The starting design was a 112-residue nanobody set against a mostly helical patch of an archaeal C_GCAxxG_C_C family protein. All structures and binding outcomes described here were computed predictions, and none was measured in an experiment.

Target sequence: MLSLRSADEGILEARRCWDAKLNCAESVLRGVCHAQGIELPDTAKKMATPFGGGVGRSEDICGALAGGVMALGASLGRTSPEEDRLKSYDAAGKLYRLFGEKLGSTKCKDLNRSDFKSPQHRIRCGGIVAEGTRLTIDIIRESK

Starting nanobody: EVQLVESGGGLVQAGGSLRLSCVASGINISSDIMAWYRQPPGNERDWVATILGSSTSYADSVKGRFTVSRDNAKNTLYLQMNSLEPEDTATYYCWDISNGIWGQGTLVTVSS

Residues are numbered sequentially along each chain, not by an antibody scheme. In the starting model, the binder's Ile33 in CDR1 and Trp95 and Ile97 in CDR3 gathered around target Leu103. In CDR2, Thr50 and Ser57 hydrogen-bonded to the backbone of target Lys102 and Glu101, respectively, and framework Trp47 lay against the same two residues. Binder Asp32 formed a salt bridge with target Arg113, while Tyr37 and the backbone of Ser98 made hydrogen bonds to target Glu131 and Arg124, respectively. Framework Glu44 sat near the like charge of target Asp8. This design was the first lead, and each new design was built from the current lead and compared with it.

The first design combined Asp32Asn with Thr50Leu and ranked far lower. The model could not place it reliably, so its contacts were unknown. Asparagine lacks the charge that had paired with target Arg113, and leucine lacks a hydroxyl to offer the backbone of target Lys102. Either loss could have been responsible, and neither mutation was kept.

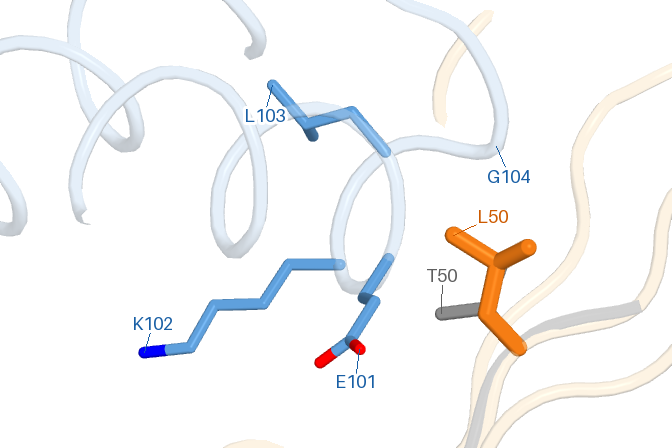
Thr50Leu laid onto the earlier pose beside target Glu101 to Gly104, with the old side chain gray, the new one orange and target residues blue. These views use one predicted model apiece and draw its polar contacts as dashes; the description keeps to bonds found in a majority of the models.

Ser31Asp and Ser57Lys came next, and their predicted effect was positive. Lys57 gave up the serine's hydrogen bond and lay against target Glu101 and Gly104, while residue 31 went from grazing target Arg113 to grazing Arg124. The nanobody shifted: its Asp32 switched to target Arg124, its Ile33 and Thr50 gained packing on target Ile128 and Leu103, respectively, and its Tyr37 left target Glu131. Both new charges lay near opposite charges, which may have helped, but neither mutation could be credited alone. The pair was carried forward in the current lead.

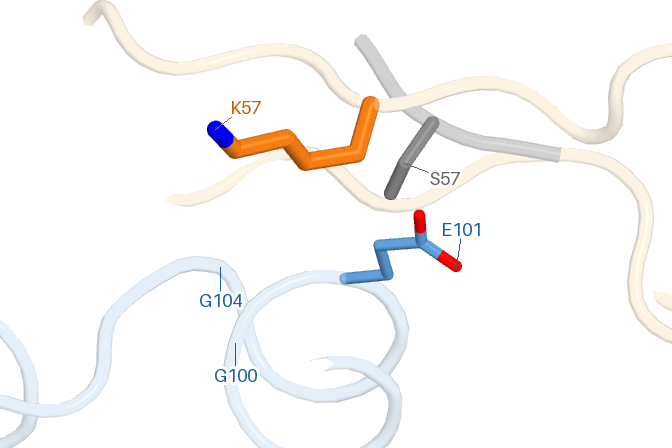
Ser57Lys beside target Gly100, Glu101 and Gly104.

Ser55Thr, in CDR2, left the ranking essentially unchanged. The serine had hydrogen-bonded to the backbone of target Gly104, which the threonine only brushed. Meanwhile, binder Asp31 gained a salt bridge to target Arg113, perhaps offsetting the loss. Ser55 was retained.

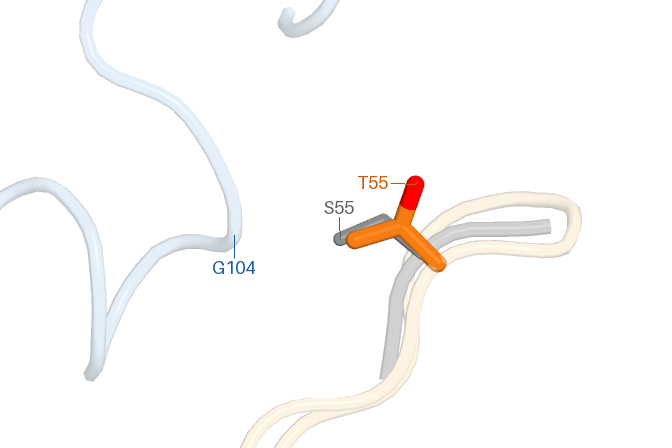
Ser55Thr next to target Gly104.

With Ile97Leu, the modelled interaction got weaker. Isoleucine had rested on target Leu103, and leucine reached Gly127, Ile128 and Glu131 as well, but binder Leu52 lost its packing on target Gly104. Moving the side chain's branch outward may have disturbed the fit elsewhere, so touching more residues brought no benefit. The current lead stood.

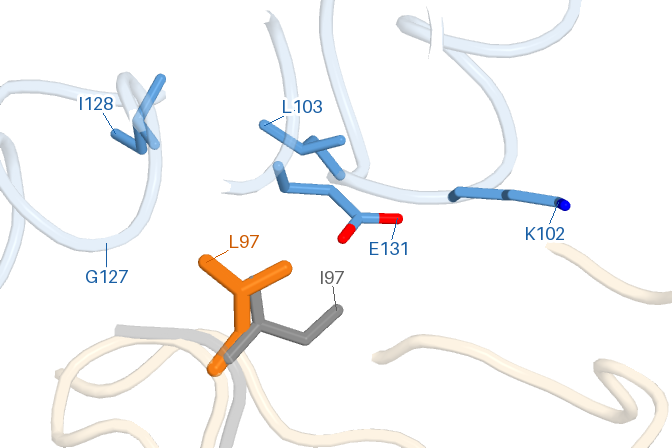
Ile97Leu among target Leu103, Gly127, Ile128 and Glu131.

Asp32Asn, now made alone, was computed to be unfavorable. The aspartate's salt bridge to target Arg124 disappeared, and the asparagine found no lasting partner. Because the two side chains are nearly the same size and shape, the result suggested that the negative charge itself mattered. Asp32 stayed.

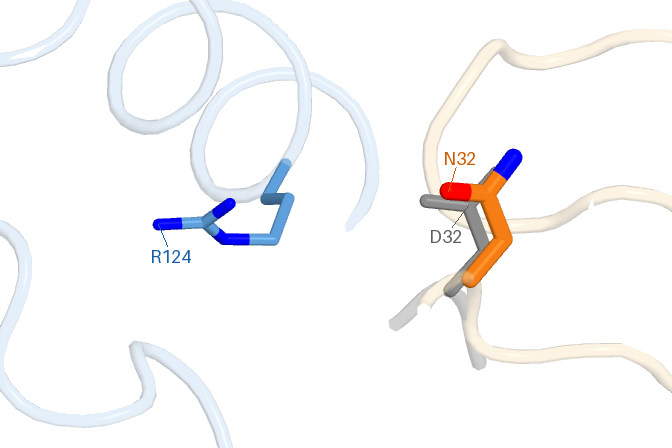
Asp32Asn with target Arg124.

A design carrying Lys57Tyr and Ser98Asp was far less likely to bind, by the model, and was set aside. In the current lead, Lys57 lay along target Glu101 and Gly104, and Ser98 against target Arg124. An aspartate near an arginine might seem a natural match, but no dependable complex emerged to show such a pairing or to reveal which mutation did the damage.

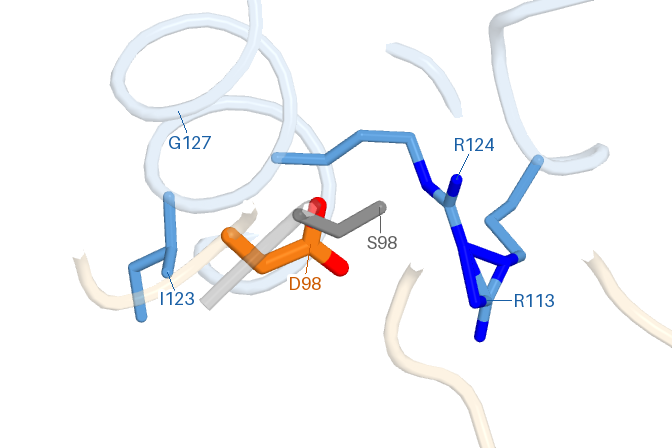
Ser98Asp with target Arg113, Ile123, Arg124 and Gly127.

Asp31Thr together with Ile33Tyr had a strongly negative predicted effect, and the nanobody's position became uncertain. Asp31 had made only glancing contact with target Arg124, whereas Ile33 had nestled against target Leu103 and Ile128. Crowding by the larger tyrosine ring was therefore a plausible cause, though the paired change could not establish it. Both mutations were dropped.

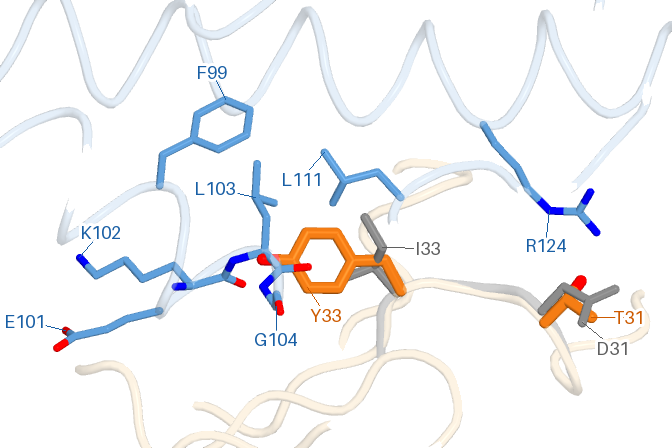
Ile33Tyr and Asp31Thr laid onto the earlier pose, near target Leu103, Leu111 and Arg124.

The design with Asp32Arg and Ser98Phe ranked far below the current lead and was discarded. Both original residues had met target Arg124, the aspartate through a salt bridge and the serine through packing. The model gave no trustworthy arrangement for the variant, but charge repulsion from the new arginine, the bulk of the phenylalanine, or both could have spoiled that site.

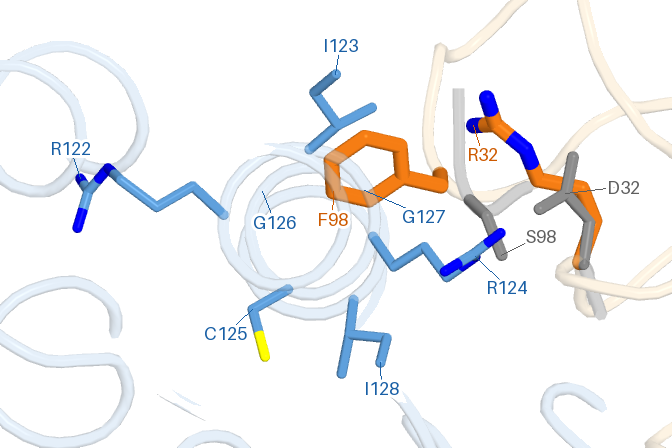
Ser98Phe and Asp32Arg laid onto the earlier pose, along target Arg122 to Ile128.

Pairing Ile33Val with Ile97Glu was computed to be highly unfavorable. The two isoleucines had shared target Leu103, with Ile33 also touching target Ile128, and their replacements could not be located with confidence. Burying a carboxylate against a hydrocarbon side chain is costly, which made the glutamate a likely culprit, although the shorter valine may have contributed. Neither was adopted.

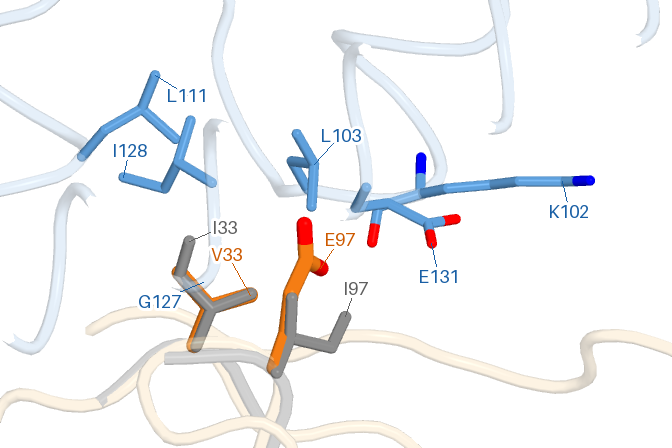
Ile97Glu and Ile33Val laid onto the earlier pose, around target Leu103, Leu111, Ile128 and Glu131.

Ile97Met alone made the modelled interaction much weaker. Where isoleucine had sat against target Leu103, methionine left the model without a convincing complex. Methionine is also hydrophobic, but it is longer and more flexible, so the position appeared to need a particular shape as well. The current lead was unchanged.

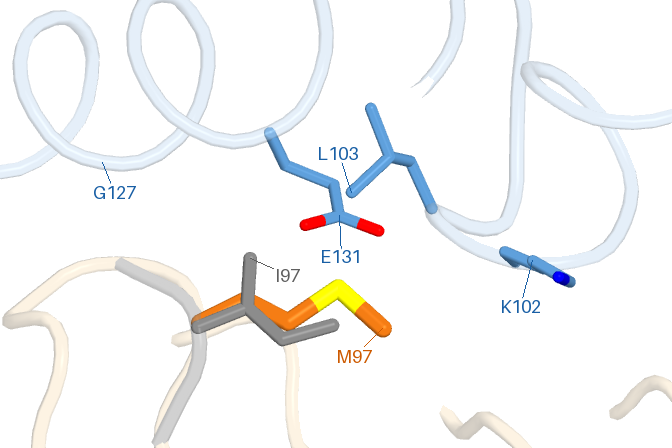
Ile97Met laid onto the earlier pose, near target Lys102, Leu103, Gly127 and Glu131.

The predicted effect of Ile97Val was about neutral. Valine only skimmed target Leu103, Gly127 and Glu131, in place of the isoleucine's closer contact with Leu103. Valine and isoleucine both branch at the beta carbon, unlike leucine and methionine, and that compact shape may have mattered more than the extent of contact. With no clear gain, Ile97 remained.

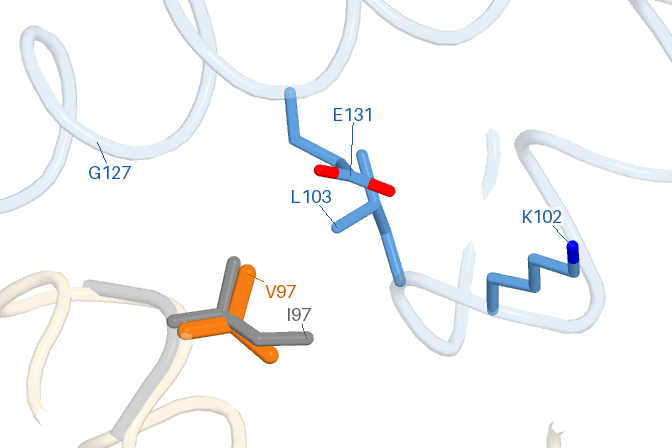
Ile97Val beside target Lys102, Leu103, Gly127 and Glu131.

Trp95Asn ranked lower and was not kept. In the current lead, the tryptophan leaned on target Glu131, whereas the asparagine made no consistent contact. A small polar amide probably could not replace the reach and broad surface of the indole ring.

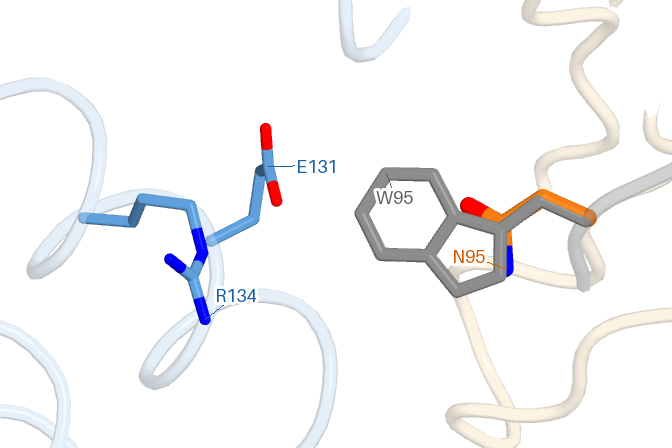
Trp95Asn near target Glu131 and Arg134.

Leu52Ser in CDR2 and Asn99Glu in CDR3 together made binding less likely, by the model. Asn99 had scarcely reached target Ile123, while Glu99 engaged target Arg124 through packing, a salt bridge and a backbone hydrogen bond. However, Leu52 had covered target Gly104 and Leu111, and serine merely grazed Gly104. The nanobody also moved, and its Lys57 came away from target Gly104. The losses in CDR2 may have outweighed the new ion pair, and both mutations were left behind.

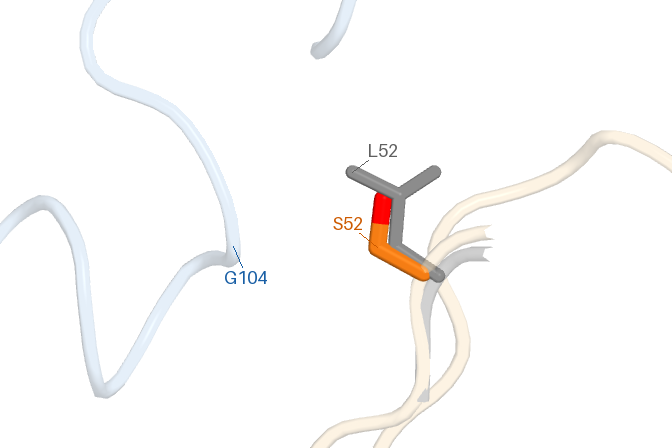
Leu52Ser at target Gly104, with the old binder laid onto the new pose.

Ile33Phe ranked far lower. The isoleucine had fitted against target Leu103 and Ile128, but with phenylalanine the model settled on no reliable placement. Since this side chain is also hydrophobic, the size and rigidity of its ring were the more probable obstacles, in keeping with the earlier design that carried tyrosine here. The current lead kept Ile33.

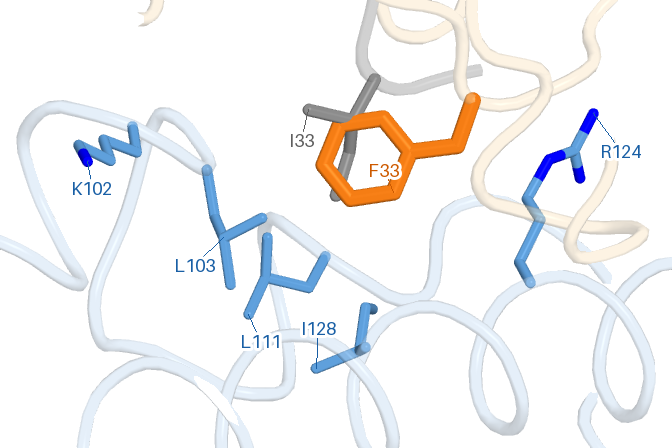
Ile33Phe with target Lys102, Leu103, Leu111, Arg124 and Ile128.

For Asp32Trp with Thr50Glu, the predicted effect was strongly negative. Asp32 had paired with target Arg124, and Thr50 had hydrogen-bonded to the backbone of target Lys102 while resting on that residue and Leu103. The new contacts were too uncertain to read. Tryptophan cannot form the salt bridge, and a longer, charged glutamate may not have fitted the threonine's place, so either could have done harm. Both mutations were rejected.

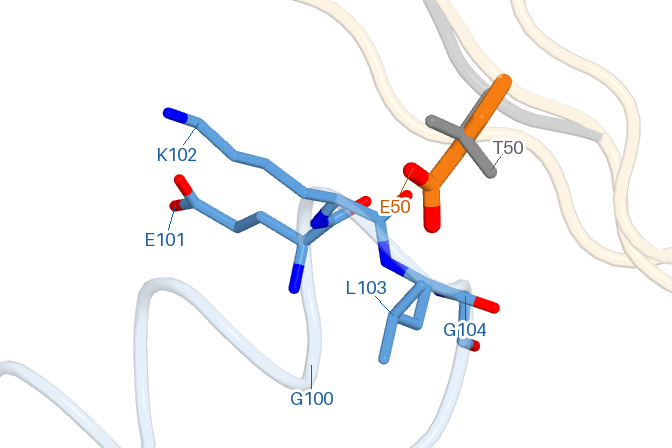
Thr50Glu laid onto the earlier pose, along target Gly100 to Gly104.

With Leu52His, the modelled interaction got stronger. The leucine's contacts with target Gly104 and Leu111 gave way to a hydrogen bond to the Gly104 backbone and packing against target Asp110. Histidine offers both a flat surface and hydrogen-bonding nitrogens, which probably suited this polar spot. The nanobody shifted as well: its Asp32 returned from target Arg124 to Arg113, its Tyr37 regained the hydrogen bond to target Glu131, and its Ile33 moved from target Leu103 and Ile128 to Gly104. Some of the benefit may have come from this rearrangement. The design became the current lead.

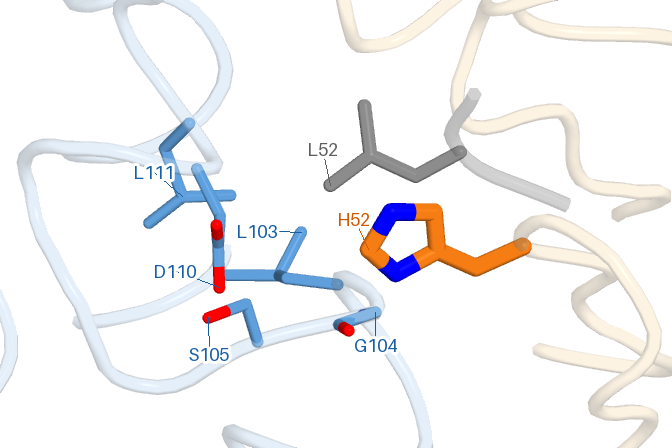
Leu52His among target Leu103, Gly104, Ser105, Asp110 and Leu111.

Ile97Leu, repeated with His52 in place, was computed to be highly unfavorable and was not adopted. The isoleucine had lain against target Leu103 and Ile128, and leucine kept both partners and added target Leu111. These contacts did not explain the drop, though the result agreed with the apparent preference for beta branching at this position.

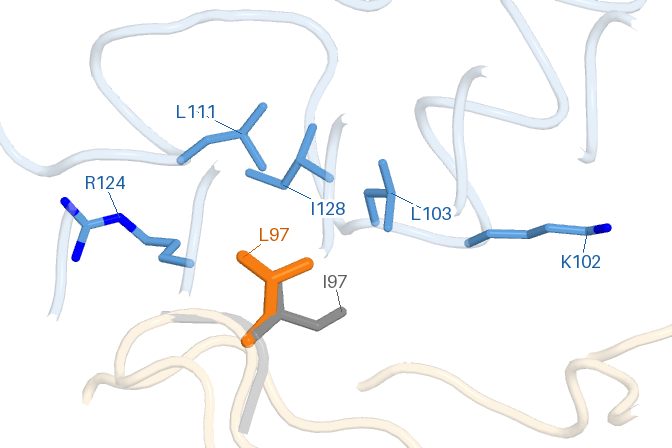
Ile97Leu near target Lys102, Leu103, Leu111, Arg124 and Ile128.

The best design overall carried Ser31Asp, Leu52His and Ser57Lys. It ranked far higher than the starting nanobody, and its interface was predicted with moderate confidence.

Final nanobody: EVQLVESGGGLVQAGGSLRLSCVASGINISDDIMAWYRQPPGNERDWVATIHGSSTKYADSVKGRFTVSRDNAKNTLYLQMNSLEPEDTATYYCWDISNGIWGQGTLVTVSS

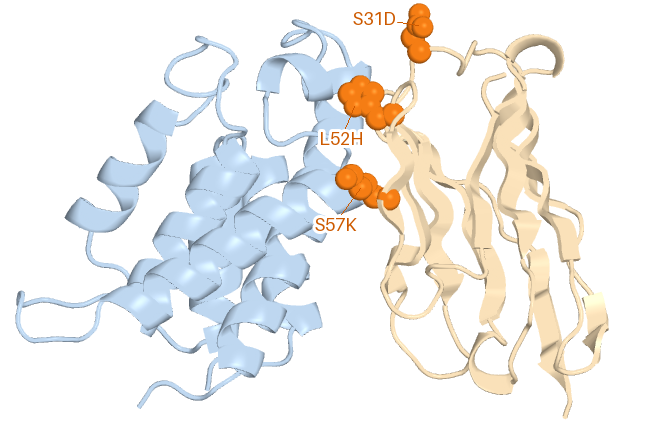
The whole final complex, with the target pale blue, the binder pale orange and the side chains that differ from the start as orange spheres.

Against this target, the predictions favored a closely fitted hydrophobic center with polar contacts around it. At the center, binder Trp95 and Ile97 covered target Leu103, with Gly127 and Ile128 alongside. Position 95 did better with a large aromatic side chain than with a small amide, position 97 called for a beta-branched isoleucine or valine, and position 33 fared best as isoleucine. At the rim, the model preferred a negative charge at binder position 32, within reach of target Arg113 or Arg124, and a polar ring at position 52 to meet target Asp110 and the Gly104 backbone. Binder Thr50 hydrogen-bonded to the backbone of target Glu101 and Lys102, with the binder's Trp47 and Lys57 packed nearby, while binder Tyr37, Glu44 and Ser98 met target Glu131, Arg134 and Arg124, respectively. None of those six binder positions was varied alone, so their individual needs were less certain. The changes to avoid, by the model, were aromatic rings at position 33, longer or differently branched side chains at 97, and loss of the charge at 32.